Side-chain swaps in a nanobody against type II pantothenate kinase

The target is type II pantothenate kinase from Oceanobacillus: MQRIGIDAGGSLIKLAYVERERLHVKTYQYQEKDSIMNWLHMLAPQVHVYGTGGRWQDLSRIIRQSTETVEEFPAIVRGADYLLNKEVGSPKEYILVNIGTGTSIFHVDNGSFERVIGSGIGGGTWMGIGSLLTGNEKSFRELVELSAAGNHLQVDLLVKDIYGEQQAPLIQELTAANFGKLELLKASTHADQLHALTQLIGEVILSLASTVMQSKNVGKVVFIGSTIQGNKPLQDVLTSFQDMLAYEAIFLEMGAYAGAIGAMLE

The starting nanobody, numbered sequentially along its chain: QVQLVESGGGLVQPGGSLRLSCAASGFLLSDYKNIWVRQAPGKGPEWIAYIQNDRPRYRDDSTKGRFTISRDNAKNTLYLQMTSLKPEDTALYYCARVEFGIIRGFYRGPGTQVTVSS

Here is the predicted structure of the unmutated complex.
């Protein structure tokens, strides 16, 4: 092991390295940064560390090994392209949607990229509003489980609720207003509310991505980021419009580690 | 007064061909992404092909090479040429206009039934 990639993001620290021709990935909370330092000291004393992410500068100050700073967006795109090639055979052109604390949307074309849209709507919004709705600080996994158990139709106002069934069936089932069933909100469960939050976040992100898909005339969309990892309800929202909007959603198994992988590959 | 009206469906034997038409009124097809979608009984919708900026795109699976999307801007009409039809192609076929945004950017016609059967 000669190289380690570190992505010091807003919420999590992620590591990537190759050992005996196998890719390894690790996730840490910031409270665990001493464990990272001990692991580096004991198991990788001579490694060169490539770091990226908004909190990398602070983290790099406590790393004893040699370090190099890698630009965040190039690292994310490089790591995503690596994983995509490994898992599915990389398309030359695609839309990349990174759902981290916030969301970044890139157009990737033959190794070149453009960050087209940035948004504060993402995993930070999902966790923050999810915590407010449940009255407790629940873990990411607990919020996902609640969302999976809920029904957003108890919370969201649909097009058919306003205009009746005069629209085509697919259109009448669309959300007209997230959280818009005001008469049912007080009776709604936390699970229903979390499902509606997941629907809201996914619909906003997909609306932004669909604008980029249309402007670039690209129908392949690669989703990455820690917010979608293990988040089936969110993945379901992101795929639910594939046949209406004519796109192909691709989820990468190790997509949450794209920034760390891309830093490693510098 | 946005309208899309499909025609050209019907009963056809396996291996046959059909040409579906979608006549648009109230807007110009050339200004939008136009898509053919099908829905078989008891199944969800499945997009087949779209055309945007005179460039066709196809779903990569069982329809690849057999179906061709085209558009006649002078007639404001979208087409789907289907060949080598199989029983699995039996479905309601409809055309749609797609805009950006999920909630208000999708208009479709009532569809035309294609039945592939001996």
């Amino acid at each position: 092991m000669q190289r380690i990639g570190i992505d010091a993001g807003g919420s999590l620290i992620k590591l990537a390295y190759v050992e005996r021709e196998r890719l390894h990935v690790k996730t840490y909370q910031y409270q665990e940064k001493d464990s990272i330092m001990n692991w580096l000291h004991m198991l990788a004393p001579q490694v060169h560390v490539y770091g990226t992410g908004g909190r990398w500068q602070d983290l790099s100050r406590i790393i004893r090994q040699s370090t190099e700073t890698v630009e965040e967006f190039p690292a994310i795109v490089r790591g995503a392209d690596y994983l995509l090639n490994k898992e599915v055979g990389s398309p030359k052109e695609y839309i990349l949607v990174n759902i981290g604390t916030g969301t970044s949307i890139f157009h990737v074309d033959n190794g070149s990229f453009e960050r087209v849209i940035g948004s504060g709507i993402g995993g930070g919004t999902w966790m923050g509003i999810g915590s407010l709705l449940t009255g407790n600080e629940k873990s990411f996994r607990e919020l996902v489980e609640l969302s999976a158990a809920g029904n957003h139709l108890q919370v969201d106002l649909l097009v058919k609720d306003i205009y009746g069934e005069q629209q085509a069936p697919l259109i009448q089932e669309l959300t007209a207003a997230n959280f818009g069933k005001l008469e049912l909100l007080k009776a709604s469960t936390h699970a229903d509310q979390l499902h509606a939050l997941t629907q809201l976040i996914g619909e906003v992100i997909l609306s932004l991505a669909s604008t980029v898909m249309q402007s670039k005339n690209v129908g392949k969309v690669v989703f990455i980021g820690s917010t979608i990892q293990g988040n089936k309800p969110l993945q379901d929202v992101l795929t639910s419009f594939q046949d209406m909007l004519a796109y192909e959603a691709i989820f990468l198994e190790m997509g949450a580690y794209a920034g760390a992988i891309g830093a490693m590959l510098e | 007064q946005v309208q899309l009206v499909e025609s050209g469906g019907g009963l056809v034997q396996p291996g046959g061909s059909l040409r579906l038409s979608c006549a648009a009124s109230g807007f110009l097809l050339s200004d939008y992404k136009n898509i053919w979608v099908r829905q078989a009984p008891g199944k969800g919708p499945e997009w087949i092909a779209y055309i945007q900026n005179d460039r066709p795109r196809y779903r990569d699976d069982s329809t690849k090479g057999r179906f061709t999307i085209s558009r006649d801007n002078a007639k404001n009409t979208l087409y789907l040429q289907m060949t080598s039809l199989k029983p699995e192609d039996t479905a309601l076929y409809y055309c749609a206009r797609v805009e950006f945004g999920i909630i208000r950017g999708f208009y479709r016609g009532p569809g035309t039934q294609v039945t592939v059967s001996s």

All structures and binding outcomes here are computed predictions, and none has been checked by experiment.

For the G101F variant, we'd expect binding to be weaker than the starting design's. In the binder's CDR3, G101 hydrogen-bonds through its backbone to target S210. With phenylalanine there, the binder cannot be placed reliably, so the new contacts are unknown. A ring may simply not fit where the backbone runs so close to the target. G101 stays.

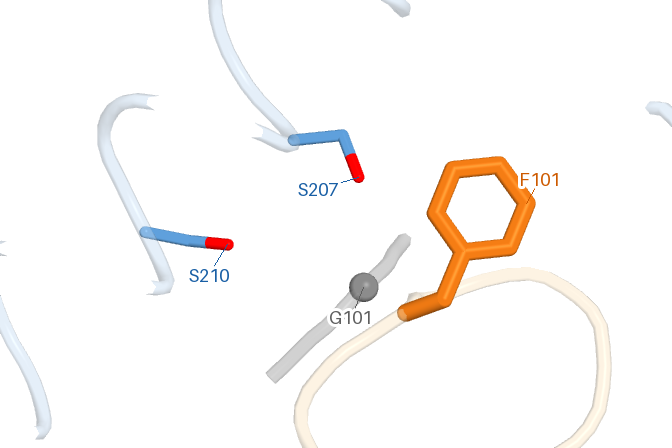
G101F near target S207 and S210, with the old residue in gray, the new one in orange and target residues in blue. Dashes in these pictures mark polar contacts in a single prediction; the discussion ignores those that don't recur across predictions.

With R104M in place, the binder is predicted to fall far short of the starting design. R104, also in CDR3, has no consistent target partner at this stage, and the methionine variant yields no trustworthy bound structure, so contacts do not explain the loss. Methionine keeps a long side chain but drops the charge and hydrogen-bond donors, which suggests that these matter. The swap is dropped.

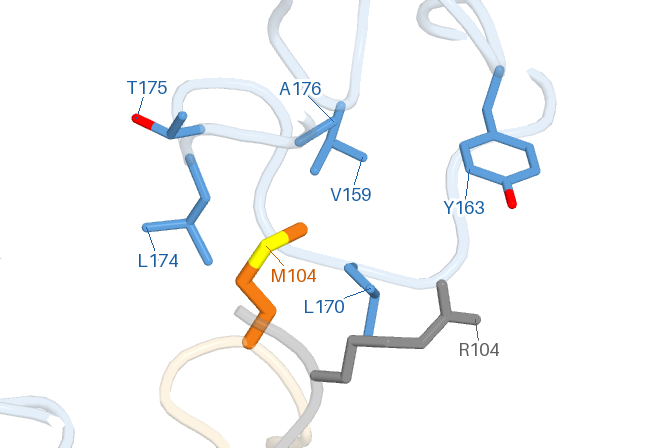
R104M with target residues including L170, L174, T175 and A176.

The thing to know about Q52N is that it strengthens the predicted interaction with the target. In CDR2, Q52 hydrogen-bonds to the backbone of target Q214 and rests against target Q214 and N217. Asparagine keeps all of this and adds a hydrogen bond to N217, probably because a side chain shorter by one carbon positions the same amide better. Binder P45 also comes to lie against target L170. This variant becomes the best design so far.

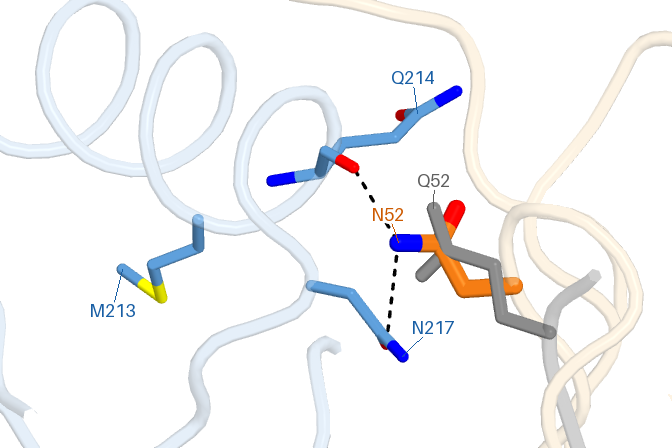
Q52N beside target M213, Q214 and N217.

For the F100R variant, we'd expect binding on par with the best design so far. The ring of F100 in CDR3 lies against target T211 and Q214, whereas arginine only grazes T211. Elsewhere, binder K33 gains contact with target Q214, and binder P45 loses target L170. Giving up the ring's packing costs little, so it may contribute little on balance. F100 is kept.

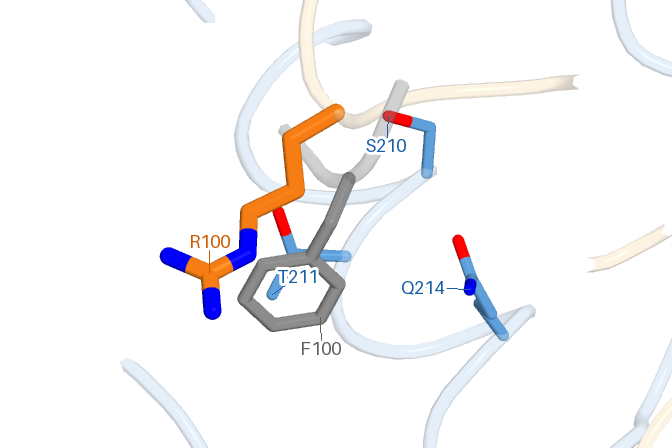
F100R beside target S210, T211 and Q214.

With R59S in place, the modelled binder underperforms the best design so far. R59 in CDR2 forms a salt bridge with target D243, while the short, neutral serine finds no lasting partner. Binder R57 gains a hydrogen bond to the backbone of target N217, and binder P45 again loses target L170. Since F100R shed that P45 contact without harm, the missing salt bridge is the likelier cause. R59 stays.

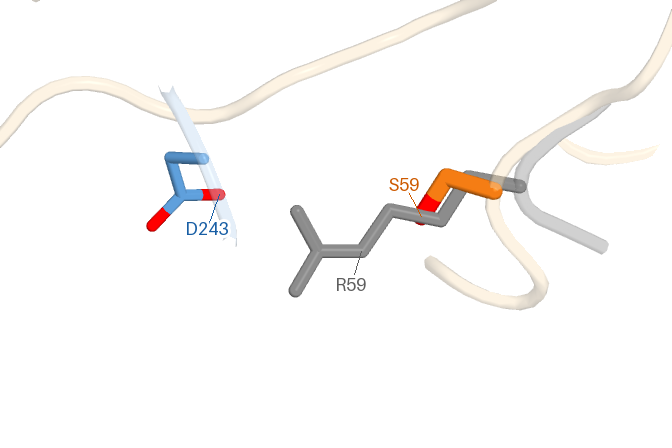
R59S with target D243.

Y32F leaves the predicted interaction with the target essentially alone. Neither ring at this CDR1 position holds a steady contact with the target, so the hydroxyl appears dispensable. Binder R57 picks up its bond to the target N217 backbone, while binder P45 and R108 lose their packing with target L170 and I171, respectively. The swap is not carried forward.

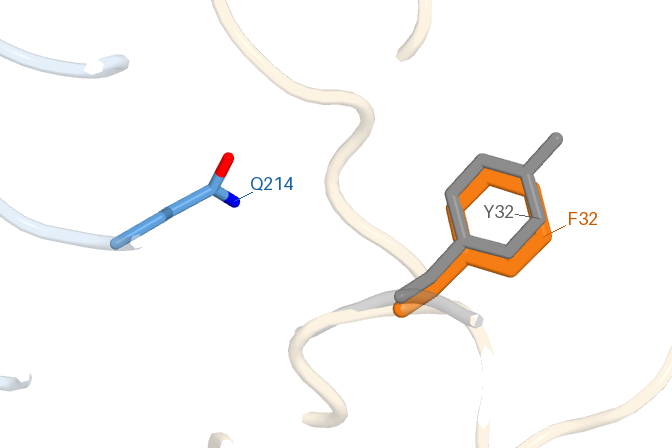
Y32F with target Q214.

For the K33Q+R104I variant, we'd expect binding to be much weaker than that of the best design so far. K33 in CDR1 hydrogen-bonds to the backbone of target L245. In the design carrying Q52N, binder R104 is also well engaged: it forms a salt bridge with target E203, hydrogen-bonds to target N178 and the T175 backbone, and lies against target T175 and A176. The double variant has no dependable placement on the target. Both swaps remove a positive charge, and isoleucine cannot replace arginine's polar bonds. R104M makes position 104 a plausible culprit, but the two effects cannot be separated here. Neither swap is kept.

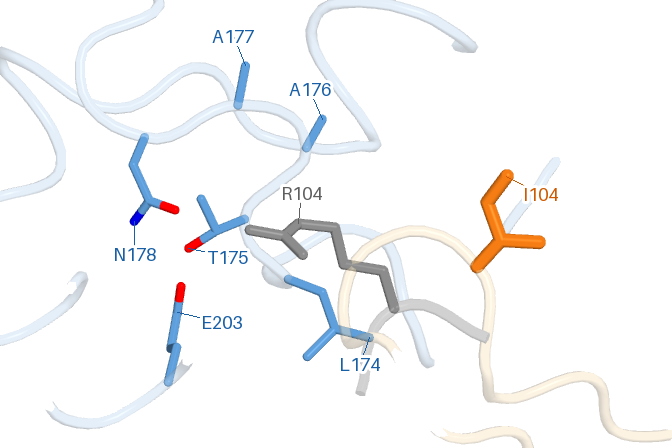
R104I with target residues including T175, A176, N178 and E203.

With F100A in place, the binder is predicted to outperform the best design so far. Where phenylalanine leaned on target T211 and Q214, alanine still touches Q214 and now hydrogen-bonds to it through the binder backbone. Binder G101 regains its backbone bond to target S210, and binder K33 meets target Q214, though binder R108 loses target I171. As bulky phenylalanine and arginine fare alike, the likely benefit is small size, which would let the CDR3 backbone settle against this target helix. F100A joins Q52N.

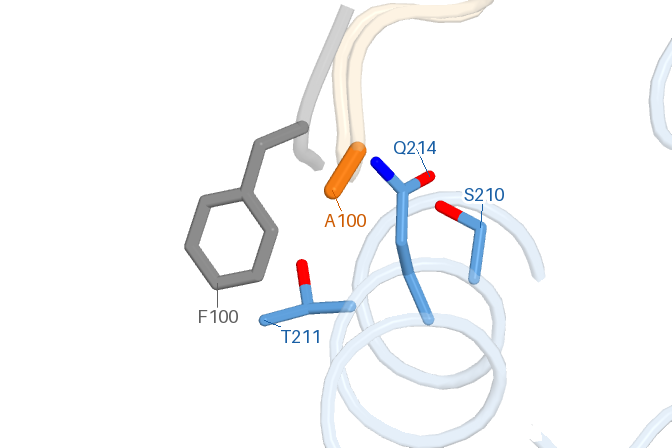
F100A beside target S210, T211 and Q214.

The thing to know about R55N is that it leaves predicted binding about where it was. R55 in CDR2 rests on target N217, which asparagine hardly reaches, and binder R108 recovers its contact with target I171. Neither the charge nor the packing at position 55 seems important. The best design so far is unchanged.

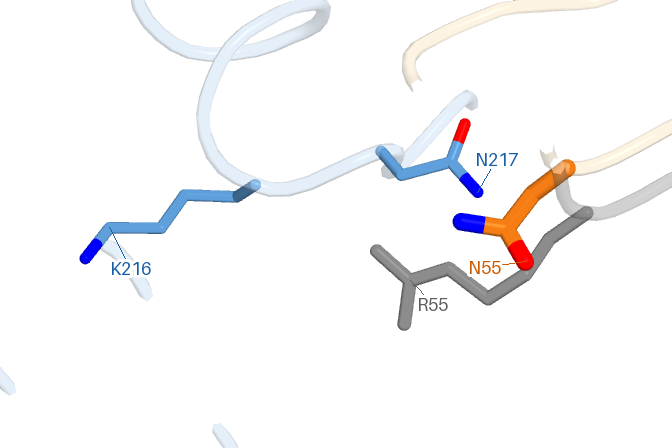
R55N beside target K216 and N217.

For the V98T+F106Y variant, we'd expect stronger binding than for the best design so far. Both swaps add a hydroxyl to CDR3 with little change in shape. V98 only brushes target Q214, M244 and L245, whereas threonine sits against L245. The ring at binder position 106 keeps target M244 and trades target L170 for I171. Binder K33 also gains a hydrogen bond to the backbone of target A246. Neither hydroxyl shows a bond to the target, so the gain may come from a better seating of the loop, and neither swap can take sole credit. Both are carried forward.

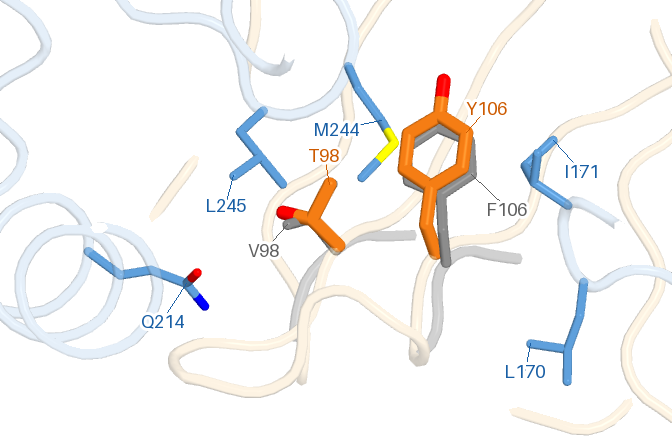
V98T+F106Y among target L170, I171, Q214, M244 and L245.

With I103L in place, the binder matches the best design so far in predicted binding. I103 in CDR3 contacts target F241, and leucine extends that contact to target E203 and L245. The wider footprint brings no clear gain, which suggests that either branched hydrophobic side chain serves this patch. I103 stays.

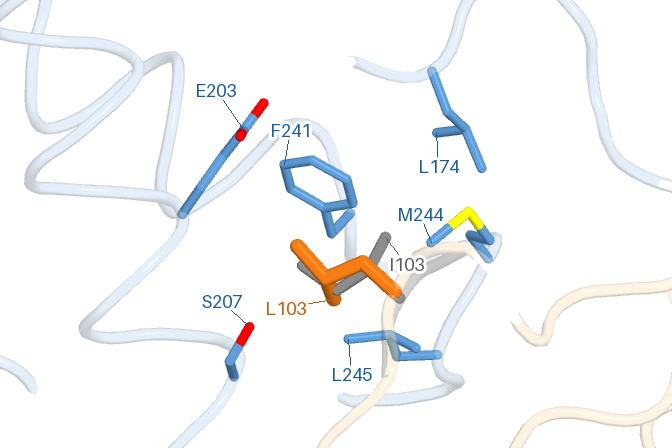
I103L with target residues including E203, F241 and L245.

T98D makes little difference to the computed strength of the interaction. Aspartate keeps threonine's packing against target L245 and adds a hydrogen bond to target Q214. Binder Y106 gains a bond to the target M244 backbone and contact with L245, and the backbones of binder R108 and target P169 form a hydrogen bond. However, the salt bridge between binder D60 and target K220 disappears. That loss, or the cost of putting a charge beside a leucine, may cancel the gains. T98 is kept.

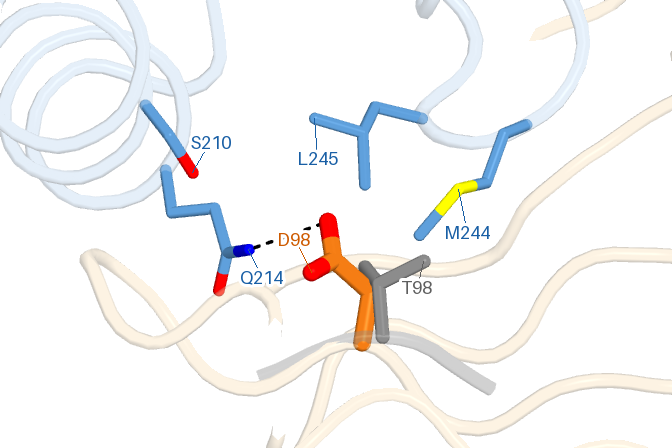
T98D beside target S210, Q214, M244 and L245.

For the R55A variant, we'd expect binding similar to that of the best design so far. Alanine keeps only a trace of arginine's contact with target N217, while binder R57 gains a hydrogen bond to that residue's backbone. Together with R55N, this points to a tolerant position. The swap is set aside.

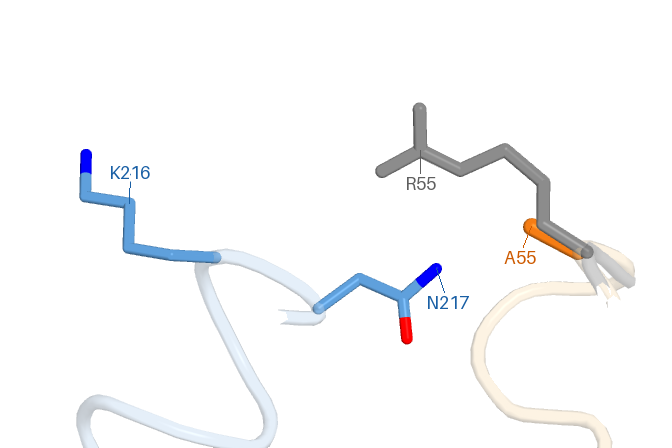
R55A beside target K216 and N217.

With I102D in place, the modelled binder outperforms the best design so far. I102 in CDR3 lay against target L206 and F241 in the starting design, but by now it has no stable contact. Aspartate merely skims target S210, and binder R55 loses its packing with target N217, so contacts do not account for the improvement. One possibility is that a polar residue suits this loop position better than an unused hydrophobic one. I102D is carried forward.

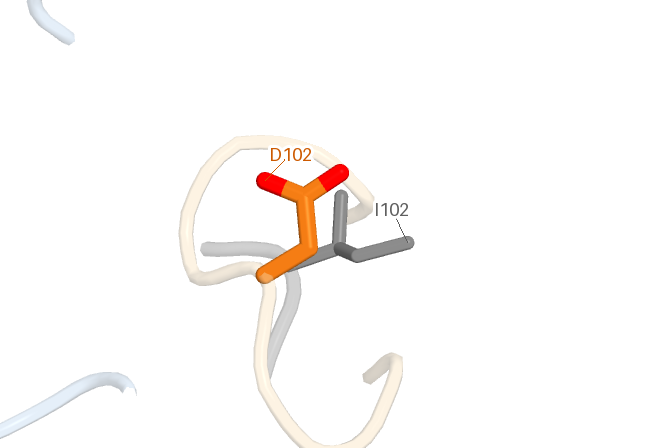
I102D, with no target residue close enough to be drawn.

The thing to know about G101Y is that it weakens the predicted interaction with the target. The backbone of binder G101 now hydrogen-bonds to target S210 and T211. Tyrosine loses these bonds and makes only glancing contact with target S207 and T211. Binder N52 also loses its packing with target Q214, although binder R55 returns to target N217. As with G101F, a ring probably holds the loop away from the helix. G101 stays.

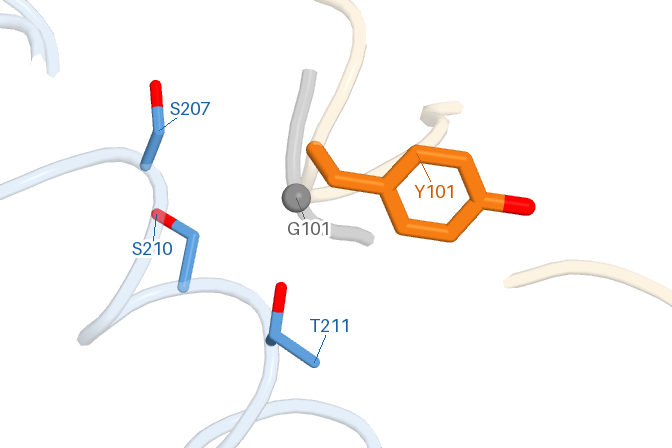
G101Y beside target S207, S210 and T211.

The best design overall is Q52N+V98T+F100A+I102D+F106Y, which has a confidently modelled interface and is predicted to bind far better than the start: QVQLVESGGGLVQPGGSLRLSCAASGFLLSDYKNIWVRQAPGKGPEWIAYINNDRPRYRDDSTKGRFTISRDNAKNTLYLQMTSLKPEDTALYYCARTEAGDIRGYYRGPGTQVTVSS

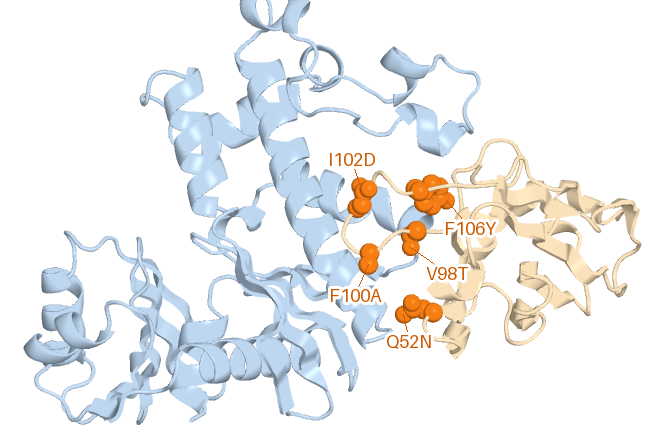
The final complex, with the target in pale blue, the binder in pale orange and the side chains that differ from the start as orange spheres.

The predictions favor a binder whose CDR3 backbone can hydrogen-bond to the target helix bearing S210, T211 and Q214. That calls for small residues, with alanine at binder position 100 and glycine at 101. Nearby, the short amide of binder N52 suits target Q214 and N217. Arginine is favored at binder position 59, opposite target D243, and at 104, where it meets target E203, N178 and T175. Binder K33 bonds to the backbone of target L245 and A246, and binder D60 pairs with target K220, though neither is tested alone.

The modelled packing centers on target F241 and the stretch from D243 to A246. Binder I35, P45, W47 and Y50 cover part of it and are never varied. The rest is served by isoleucine or leucine at binder position 103 and by T98 and Y106, which are favored as a pair, with aspartate also tolerated at 98. Aspartate is preferred to isoleucine at binder position 102 for reasons that remain unclear, and positions 32 and 55 accept the swaps tried. The predictions argue against aromatic rings at 101, bulk at 100, and giving up the arginine at 59 or 104.